# Recognition of an AMP-binding enzyme C-terminal domain by a minibinder

The target was an AMP-binding enzyme C-terminal domain-containing protein.

Target sequence: MGRGKDMIISGGLNVYPKEVEDVMDNMEIVKESAVVAAPHPDFGEAVVAVVVKSRSAEKMDDEEFKKKIVAECKKELANYKIPKKVFVLKELPRNAMGKVQKKQLRDEYKNLFAEK

Starting binder sequence: MSRKEILRKMARVATRAIKILRELGMDEEFVEEVMGALHIATGENYTEEELERVKEKSKEFIEVLREYGEKYGDENLKRYYEEYKKLYEELLQ

Predicted structure:
């Protein structure tokens, strides 16, 4: 039994997406979340969060929403697990079976931290 | 070199060093604290307190790099010690 494909190694330290997702998913303002790795020149991989607002936060400014996400993560998680970038989407991408398409998200963000 | 670039380079060196240190049995809590501080200080927004935390943890980390490089005769850790110490000194300026 090897490490799951979903595990993130950031700065040489293991980050499990579910732990981060659970923190965000427990927030009243969050409908659902997905956490993926993106390549990072300094850390190897970085934690990236994709979050969908709940109905109670539907009209909240995106930047204020992101600040609340980061603040909650800082409160509940060790600092190296805190998302380095948060994106707000209307919905998570899913396949015909209803599974979140994390590969699609990883592909979308593969150059997010690339050096120019 | 800007503060942002210094901090990013420190994070890069620390990442490489921590991989080796973990293989050598370094205390997980310590390496998590060092890397955690660097993760925060390389984000979009950090406070002066968070920057001071980097400086505090870096001082401790430098000594660990020196000790482990010598104890295990690890040439990469010795190189990372020199690189990180130089960056730390630049950060203090």
């Amino acid at each position: 039994m090897g490490r799951g494909k979903d595990m993130i190694i950031s700065g040489g330290l293991n980050v499990y997406p579910k732990e981060v997702e659970d923190v965000m998913d427990n927030m009243e303002i969050v409908k659902e979340s997905a956490v993926v790795a993106a390549p990072h020149p300094d850390f190897g991989e970085a934690v990236v969060a994709v979050v969908v607002k709940s109905r109670s936060a539907e009209k909240m400014d995106d930047e204020e929403f992101k600040k609340k996400i980061v603040a909650e993560c800082k409160k509940e998680l060790a600092n190296y697990k805190i998302p380095k970038k948060v994106f707000v989407l209307k919905e998570l991408p899913r396949n015909a079976m209803g599974k979140v398409q994390k590969k699609q998200l990883r592909d979308e963000y593969k150059n997010l931290f690339a050096e120019k | 070199m800007s503060r942002k670039e210094i901090l990013r380079k420190m994070a890069r060196v620390a990442t490489r060093a921590i991989k080796i240190l973990r293989e050598l049995g370094m205390d997980e809590e310590f390496v998590e604290e060092v890397m955690g501080a660097l993760h925060i200080a390389t984000g979009e927004n950090y406070t002066e307190e968070e920057l001071e935390r980097v400086k505090e943890k870096s001082k401790e980390f430098i000594e660990v790099l020196r000790e482990y490089g010598e104890k295990y005769g690890d040439e990469n850790l010795k190189r990372y010690y020199e690189e990180y110490k130089k960056l730390y000194e630049e950060l203090l300026q």

All structures and outcomes described here were predicted computationally, and none was verified by experiment.

## The two helices facing Phe43 and Leu13

Trial 1 changed the starting binder's valine 34 to tyrosine and histidine 39 to methionine. Val34 had no lasting target contact, whereas His39 hydrogen-bonded to the target's Ser10, lay against Phe43 and Tyr80, and made a backbone hydrogen bond to Lys84. Relative to the parent, the best design so far, the pair was predicted to disfavor complex formation strongly. Met39 kept these neighbors but lost the Ser10 bond, and Tyr34 stayed off the target. The bulky tyrosine may have disturbed the binder's own packing, though the trial could not separate the mutations.

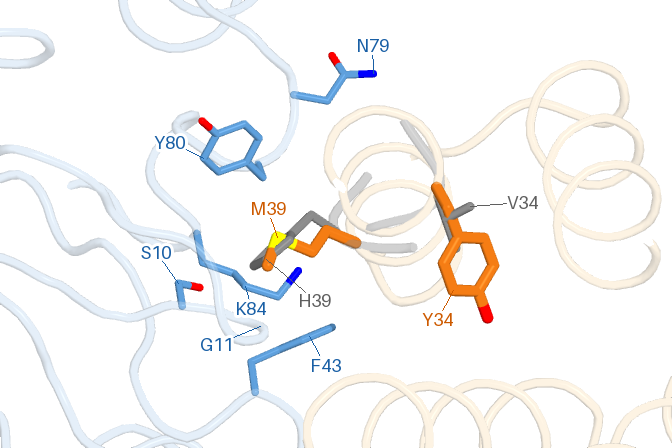
Histidine 39 to methionine and valine 34 to tyrosine near the target's Ser10, Phe43 and Tyr80, with old side chains gray, new ones orange and target residues blue. The close-ups each come from a single predicted structure, whose polar contacts are dashed; a bond that most other predictions lack is treated as absent in the text.

Trial 2 changed alanine 11 to methionine in the binder's first helix, where the alanine rested against the target's Phe43. The prediction flagged this variant as probably far looser than the parent. The binder could no longer be placed reliably, suggesting too little room for a long side chain beside the ring.

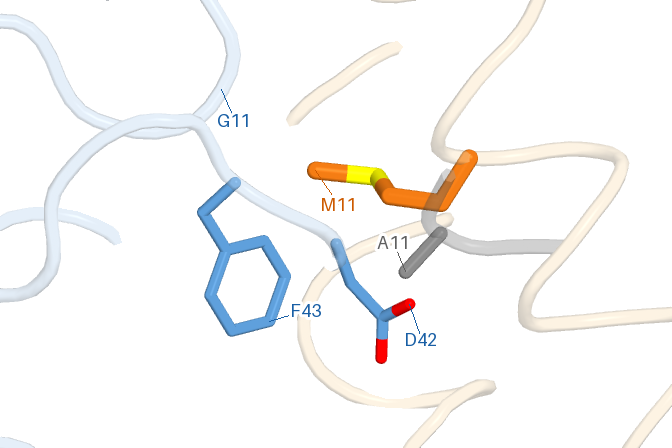
Alanine 11 to methionine, with the target's Gly11, Asp42 and Phe43.

Trial 3 changed valine 31 to alanine in the second helix, where the valine only grazed the target's Leu13. If tested, this variant was expected to come out ahead, and it became the parent. Ala31 remained marginal to the interface, but the binder's Arg22 now reached Leu13. The smaller side chain may have let neighboring residues settle around that leucine.

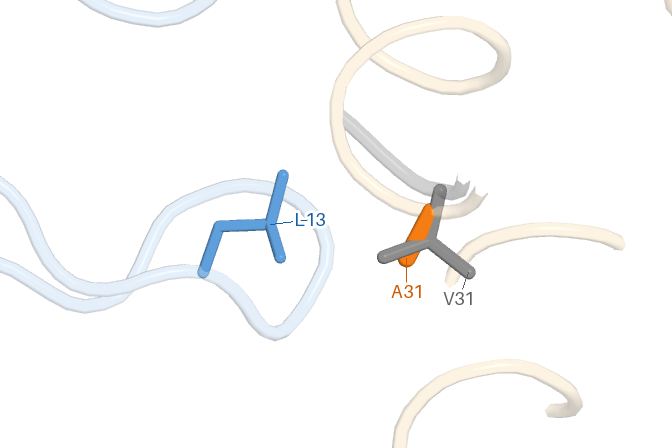
Valine 31 to alanine, beside the target's Leu13.

Trial 4 combined alanine 11 to serine with arginine 12 to leucine. Ala11 touched the target's Phe43, and Arg12 formed salt bridges with Asp42 and Glu115. In this variant, the modelled interaction was heavily disfavored, and no dependable binding arrangement emerged. A hydroxyl against the aromatic ring, the loss of positive charge beside two acids, or both could have been responsible.

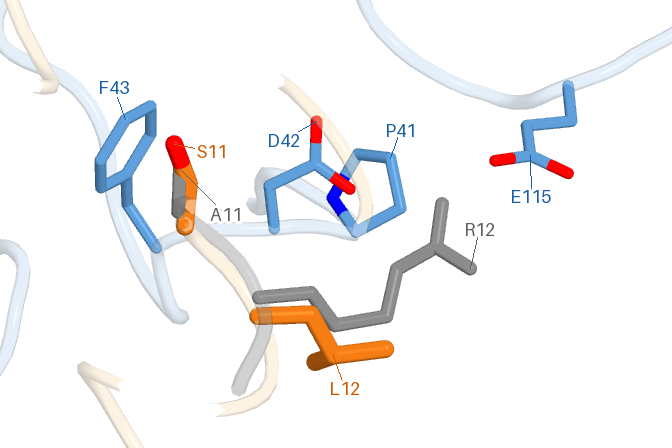
Alanine 11 to serine and arginine 12 to leucine, with the target's Asp42, Phe43 and Glu115.

## Polar contacts around the hydrophobic patch

Trial 5 changed glutamate 50 to leucine in the third helix, where the glutamate formed a salt bridge with the target's Lys74. With this mutation, the binder was predicted to bind worse than the parent. Leu50 found no persistent partner, so a charge pair had apparently been given up for nothing in return.

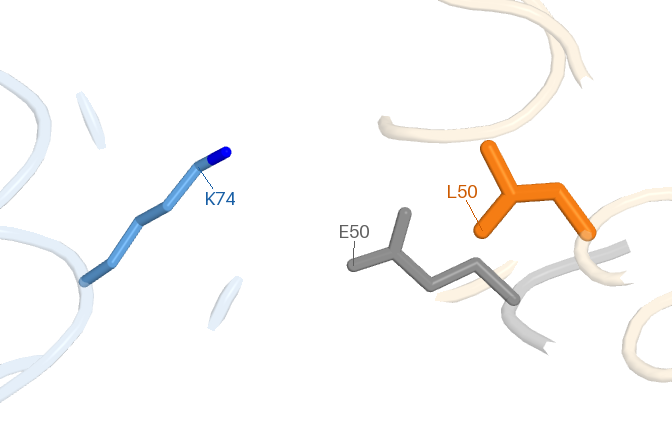
Glutamate 50 to leucine, with the target's Lys74.

Trial 6 changed arginine 22 to glutamine. From the first helix, the arginine hydrogen-bonded to the backbone of the target's Gly12 and leaned on Leu13. Against the target, the variant performed on par with the parent in the prediction and was not retained. Gln22 lost the Leu13 contact but preserved the hydrogen bond, suggesting that a neutral donor was sufficient.

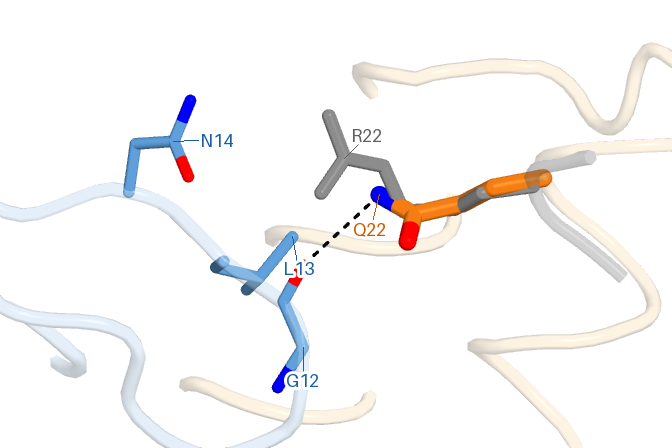
Arginine 22 to glutamine, with the target's Gly12, Leu13 and Asn14.

Trial 7 changed the same Gly12-bonded residue, arginine 22, to glutamate. Relative to the parent, the mutation seemed in the model to disfavor complex formation. Glu22 only brushed the target's Gly12 and Leu13. Although similar to glutamine in size, a charged glutamate cannot donate a hydrogen bond to a backbone carbonyl, which probably explained the difference.

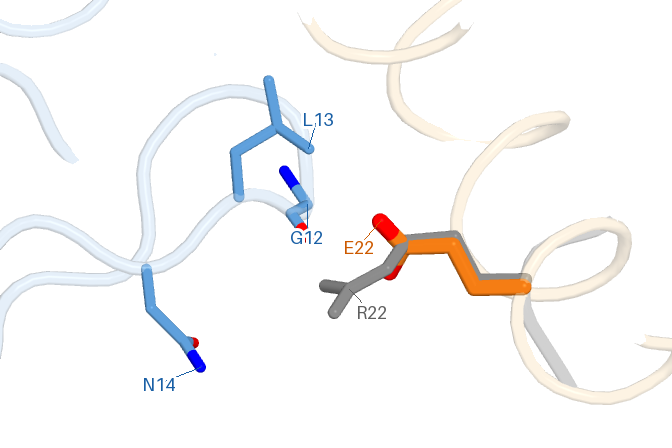
Arginine 22 to glutamate, with the target's Gly12, Leu13 and Asn14.

Trial 8 paired arginine 12 to histidine with histidine 39 to threonine. Arg12 bridged to the target's Asp42 and Glu115, while His39 engaged Ser10, Phe43, Tyr80 and Lys84. The calculation marked the pair as probably looser than the parent. His12 hydrogen-bonded to Asp42 and the Pro41 backbone but formed no salt bridge, and Thr39 reached only Asn79 and Tyr80. The binder's Glu50 also lost its salt bridge, among other shifts. Either shorter side chain could have contributed to the decline.

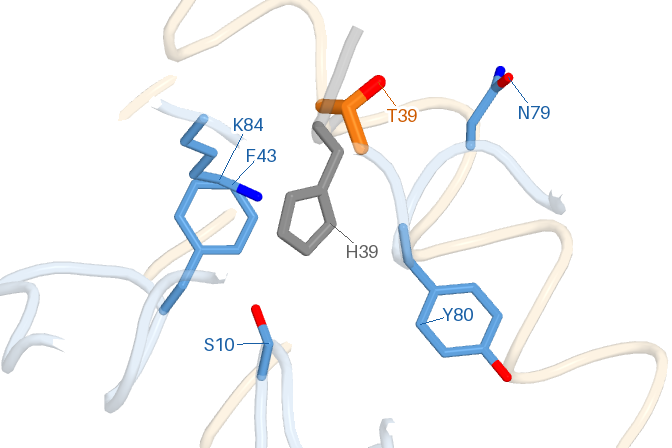
Histidine 39 to threonine, with the target's Ser10, Phe43, Asn79, Tyr80 and Lys84.

## The flanks of Phe43

Trial 9 changed alanine 11 to phenylalanine, again at the binder's contact with the target's Phe43. In a test, the variant was expected to fall far behind the parent. Its position on the target became uncertain, as with methionine. Aromatic rings often pair well, but this site apparently lacked space for a second one.

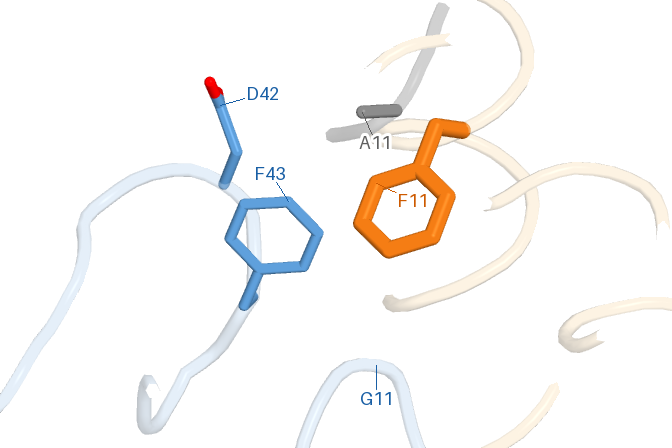
Alanine 11 to phenylalanine, with the target's Gly11, Asp42 and Phe43.

Trial 10 combined methionine 26 to alanine with histidine 39 to methionine. Met26, in a loop, made no regular target contact, and His39 still bonded to the target's Ser10 and Lys84 beside Phe43 and Tyr80. Interaction was predicted to be favored in this variant, which became the parent. Met39 nestled against all four residues, while Ala26 stayed clear of the target. The binder's Ile18 gained contacts with Gly12 and Leu13, and its Arg22 exchanged the Leu13 contact for a hydrogen bond to Asn14. Its Arg12 lost the Glu115 bridge and its Thr42 a bond to Lys84.

Flexible, nonpolar methionine plausibly suited the aromatic surroundings, although neither mutation could be credited alone. Its presence here also pointed to Tyr34 as the likelier liability in trial 1.

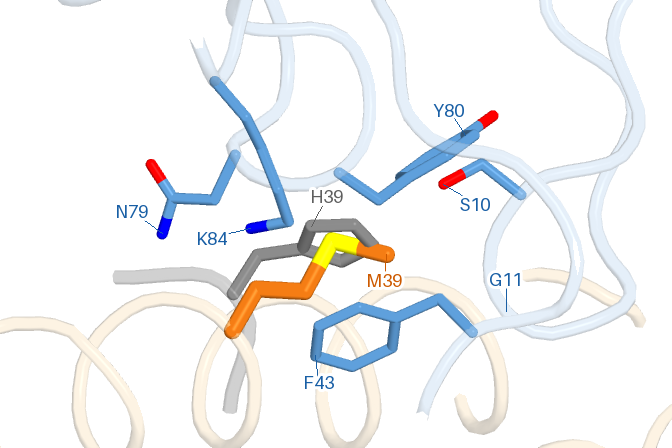
Histidine 39 to methionine, with the target's Ser10, Phe43, Tyr80 and Lys84.

## The Gly11 to Leu13 turn

Trial 11 changed lysine 19 to methionine in the first helix, where the lysine lay against the target's Gly12. The mutant was predicted to bind about as well as the parent and was not carried forward. Met19 made the same contact, which presumably depended on the side chain's length rather than its charge.

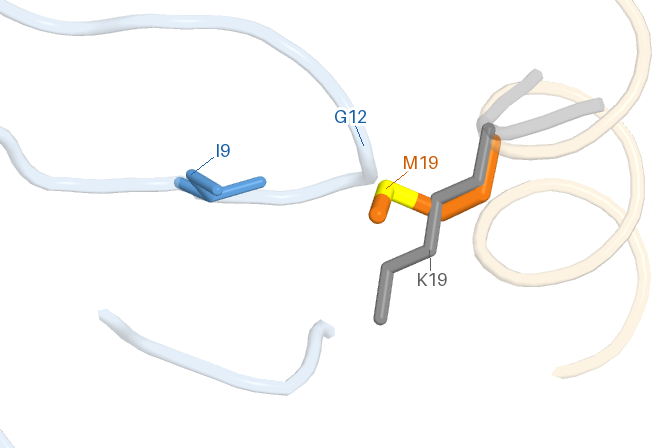
Lysine 19 to methionine, with the target's Ile9 and Gly12.

Trial 12 changed glutamate 28 to leucine at a loop position with no sustained target contact. Against the target, the variant outperformed the parent in the model and replaced it. Leu28 settled onto the target's Leu13, which the binder's Ile18 and Glu32 released, and Lys19 left Gly12. The binder's Arg22 gained a contact with Ile9, and Met39 a backbone hydrogen bond to Lys84. Covering one leucine with another was the likely source of the gain.

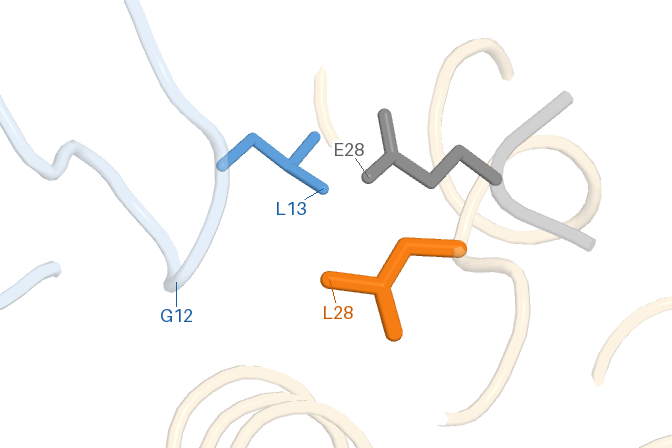
Glutamate 28 to leucine, with the target's Gly12 and Leu13.

## The face of the second helix

Trial 13 changed methionine 35 to glutamate, where the methionine spanned the target's Gly11, Leu13 and Phe43. Compared with the parent, the mutation was computed to disfavor complex formation severely. No trustworthy model of the complex resulted. Burying a carboxylate on this nonpolar patch would probably strip it of water without supplying a compensating partner.

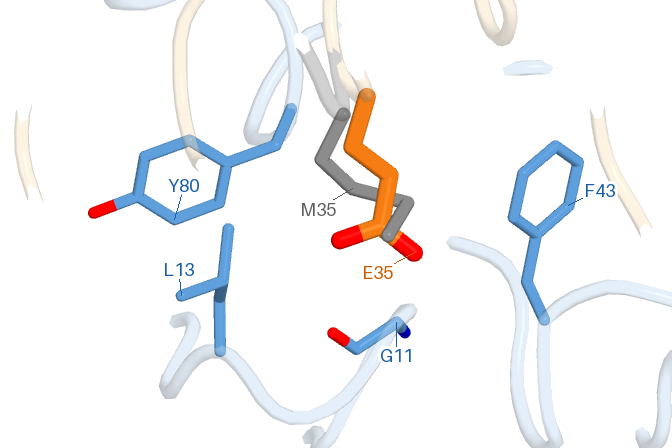
Methionine 35 to glutamate, with the target's Gly11, Leu13, Phe43 and Tyr80.

Trial 14 changed glycine 36 to phenylalanine, at a position in only faint contact with the target's Asn79 and Tyr80. The model flagged the variant as probably much looser than the parent. Phe36 met Asn79, but the binder's Ile40 lost that residue, Met39 lost its Lys84 bond and Arg22 left Ile9. Although the binder's Ile18 and Glu32 regained Leu13, the ring seemed to have wedged the helix out of place.

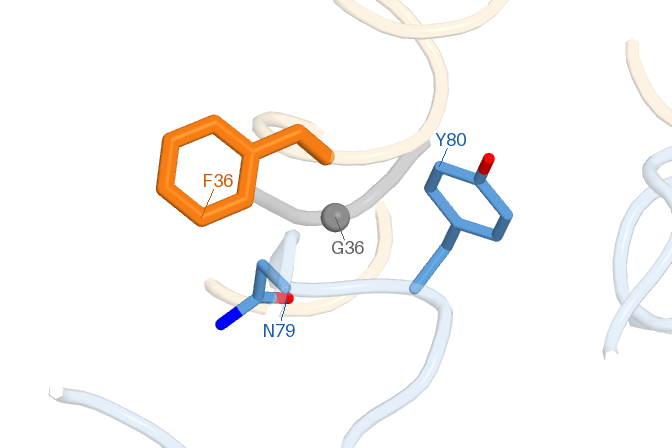
Glycine 36 to phenylalanine, with the target's Asn79 and Tyr80.

Trial 15 changed isoleucine 40 to glutamate, where the isoleucine rested against the target's Asn79. If tested, it was expected to finish level with the parent, which was kept. Glu40 maintained the contact and added a hydrogen bond to Asn79. At this polar site, the new bond may simply have offset the cost of removing water from the charge.

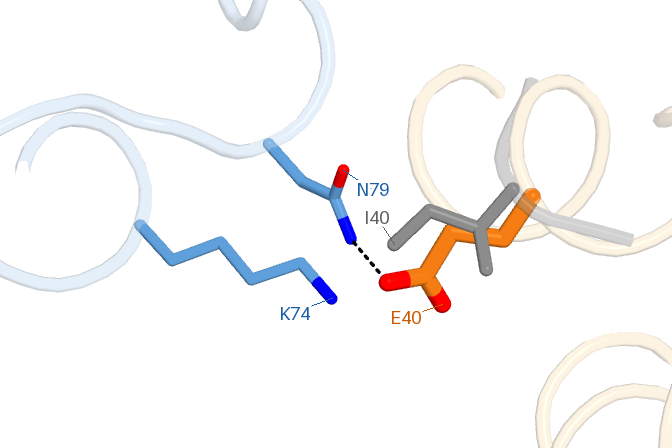
Isoleucine 40 to glutamate, with the target's Lys74 and Asn79.

Trial 16 changed methionine 35 to leucine, returning to the binder residue that covered the target's Gly11, Leu13 and Phe43. Interaction was predicted to be disfavored relative to the parent. Leu35 touched the same residues and the binder's Glu32 regained Leu13, so the contacts did not explain the loss. Perhaps the branched side chain fitted less closely than methionine.

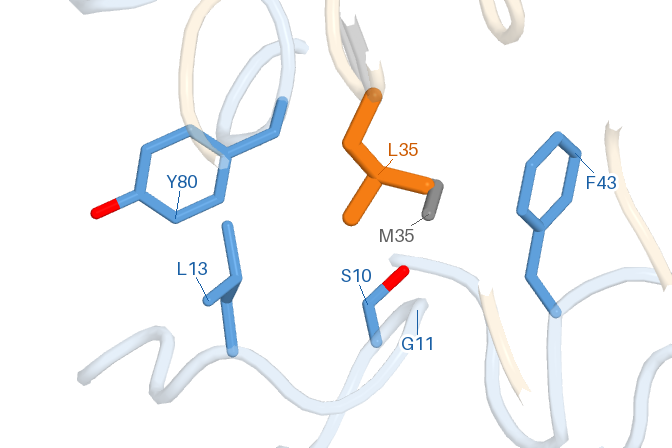
Methionine 35 to leucine, with the target's Gly11, Leu13 and Phe43.

## Contacts along Gly11 and Gly12

Trial 17 changed threonine 15 to methionine in the first helix. The threonine touched the target's Gly11 and Phe43 and hydrogen-bonded to the backbone of Asp42. With this mutation, the binder was expected to bind worse than the parent. Met15 kept the nonpolar contacts but lacked the hydrogen bond. The binder's Leu28 and Arg22 lost Leu13 and Ile9 respectively, as other residues moved onto Gly12 and Leu13. Both the missing hydroxyl and the added bulk may have mattered.

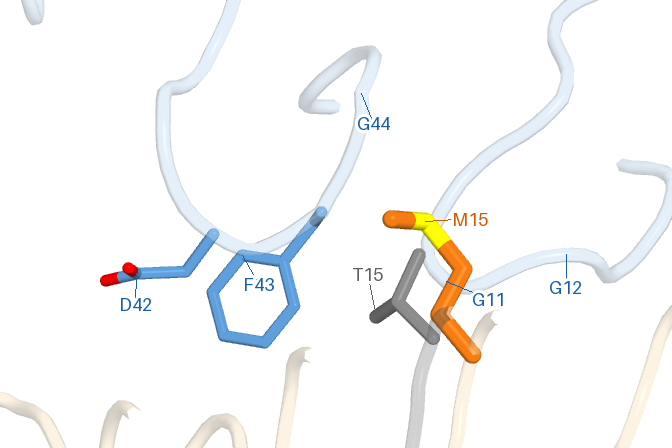
Threonine 15 to methionine, with the target's Gly11, Asp42 and Phe43.

Trial 18 combined isoleucine 18 to leucine with alanine 31 to lysine. Ile18 lay against the target's Gly12, and Ala31 just skimmed Leu13. Against the target, the variant's predicted performance was far worse than the parent's. Leu18 made only a glancing contact with Gly11, while Lys31 reached Leu13 and the binder's Leu28 lost it. Crowding at position 31 would agree with trial 3, but the altered shape at position 18 could also have contributed.

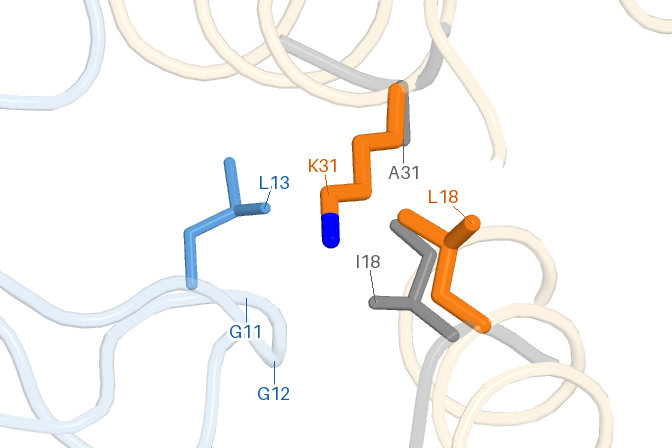
Isoleucine 18 to leucine and alanine 31 to lysine, with the target's Gly11, Gly12 and Leu13.

## What the target favored

The best design came from trial 12 and carried methionine 26 to alanine, glutamate 28 to leucine, valine 31 to alanine and histidine 39 to methionine. It was predicted to bind far better than the starting design, with a confidently modelled interface.

Final binder sequence: MSRKEILRKMARVATRAIKILRELGADLEFAEEVMGALMIATGENYTEEELERVKEKSKEFIEVLREYGEKYGDENLKRYYEEYKKLYEELLQ

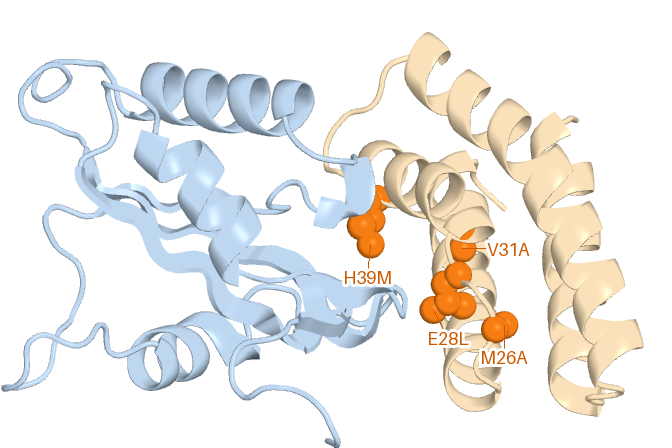
The whole final complex, with the target pale blue, the binder pale orange and side chains that differ from the start as orange spheres.

The predictions favored close nonpolar cover for the target's Phe43 and Leu13. In the binder, this meant a small alanine at 11, methionine at 35 and leucine at 28, with alanine at 31 and glycine at 36 leaving room for the surfaces to meet. Methionine at 39, beside the target's Phe43 and Tyr80, was favored together with alanine at 26, and the binder's Ile18 lay against the target's Gly12.

Around that core, the preferred designs kept the binder's Arg8 and Arg12 paired with the target's Asp42, Thr15 bonded to the Asp42 backbone, and Glu32 bonded to Tyr80. Binder position 22 favored a hydrogen-bond donor for the Gly12 backbone, either arginine or glutamine, and position 50 favored glutamate over leucine. Positions 19 and 40 were more permissive, accepting methionine and glutamate respectively.

The predictions argued against bulk at binder positions 11 and 36, an acid at 22 or 35, leucine at 35 and methionine at 15. With less certainty, because the mutations came in pairs, they also disfavored tyrosine at 34, lysine at 31, leucine at 18, threonine at 39, serine at 11 and the replacement of Arg12.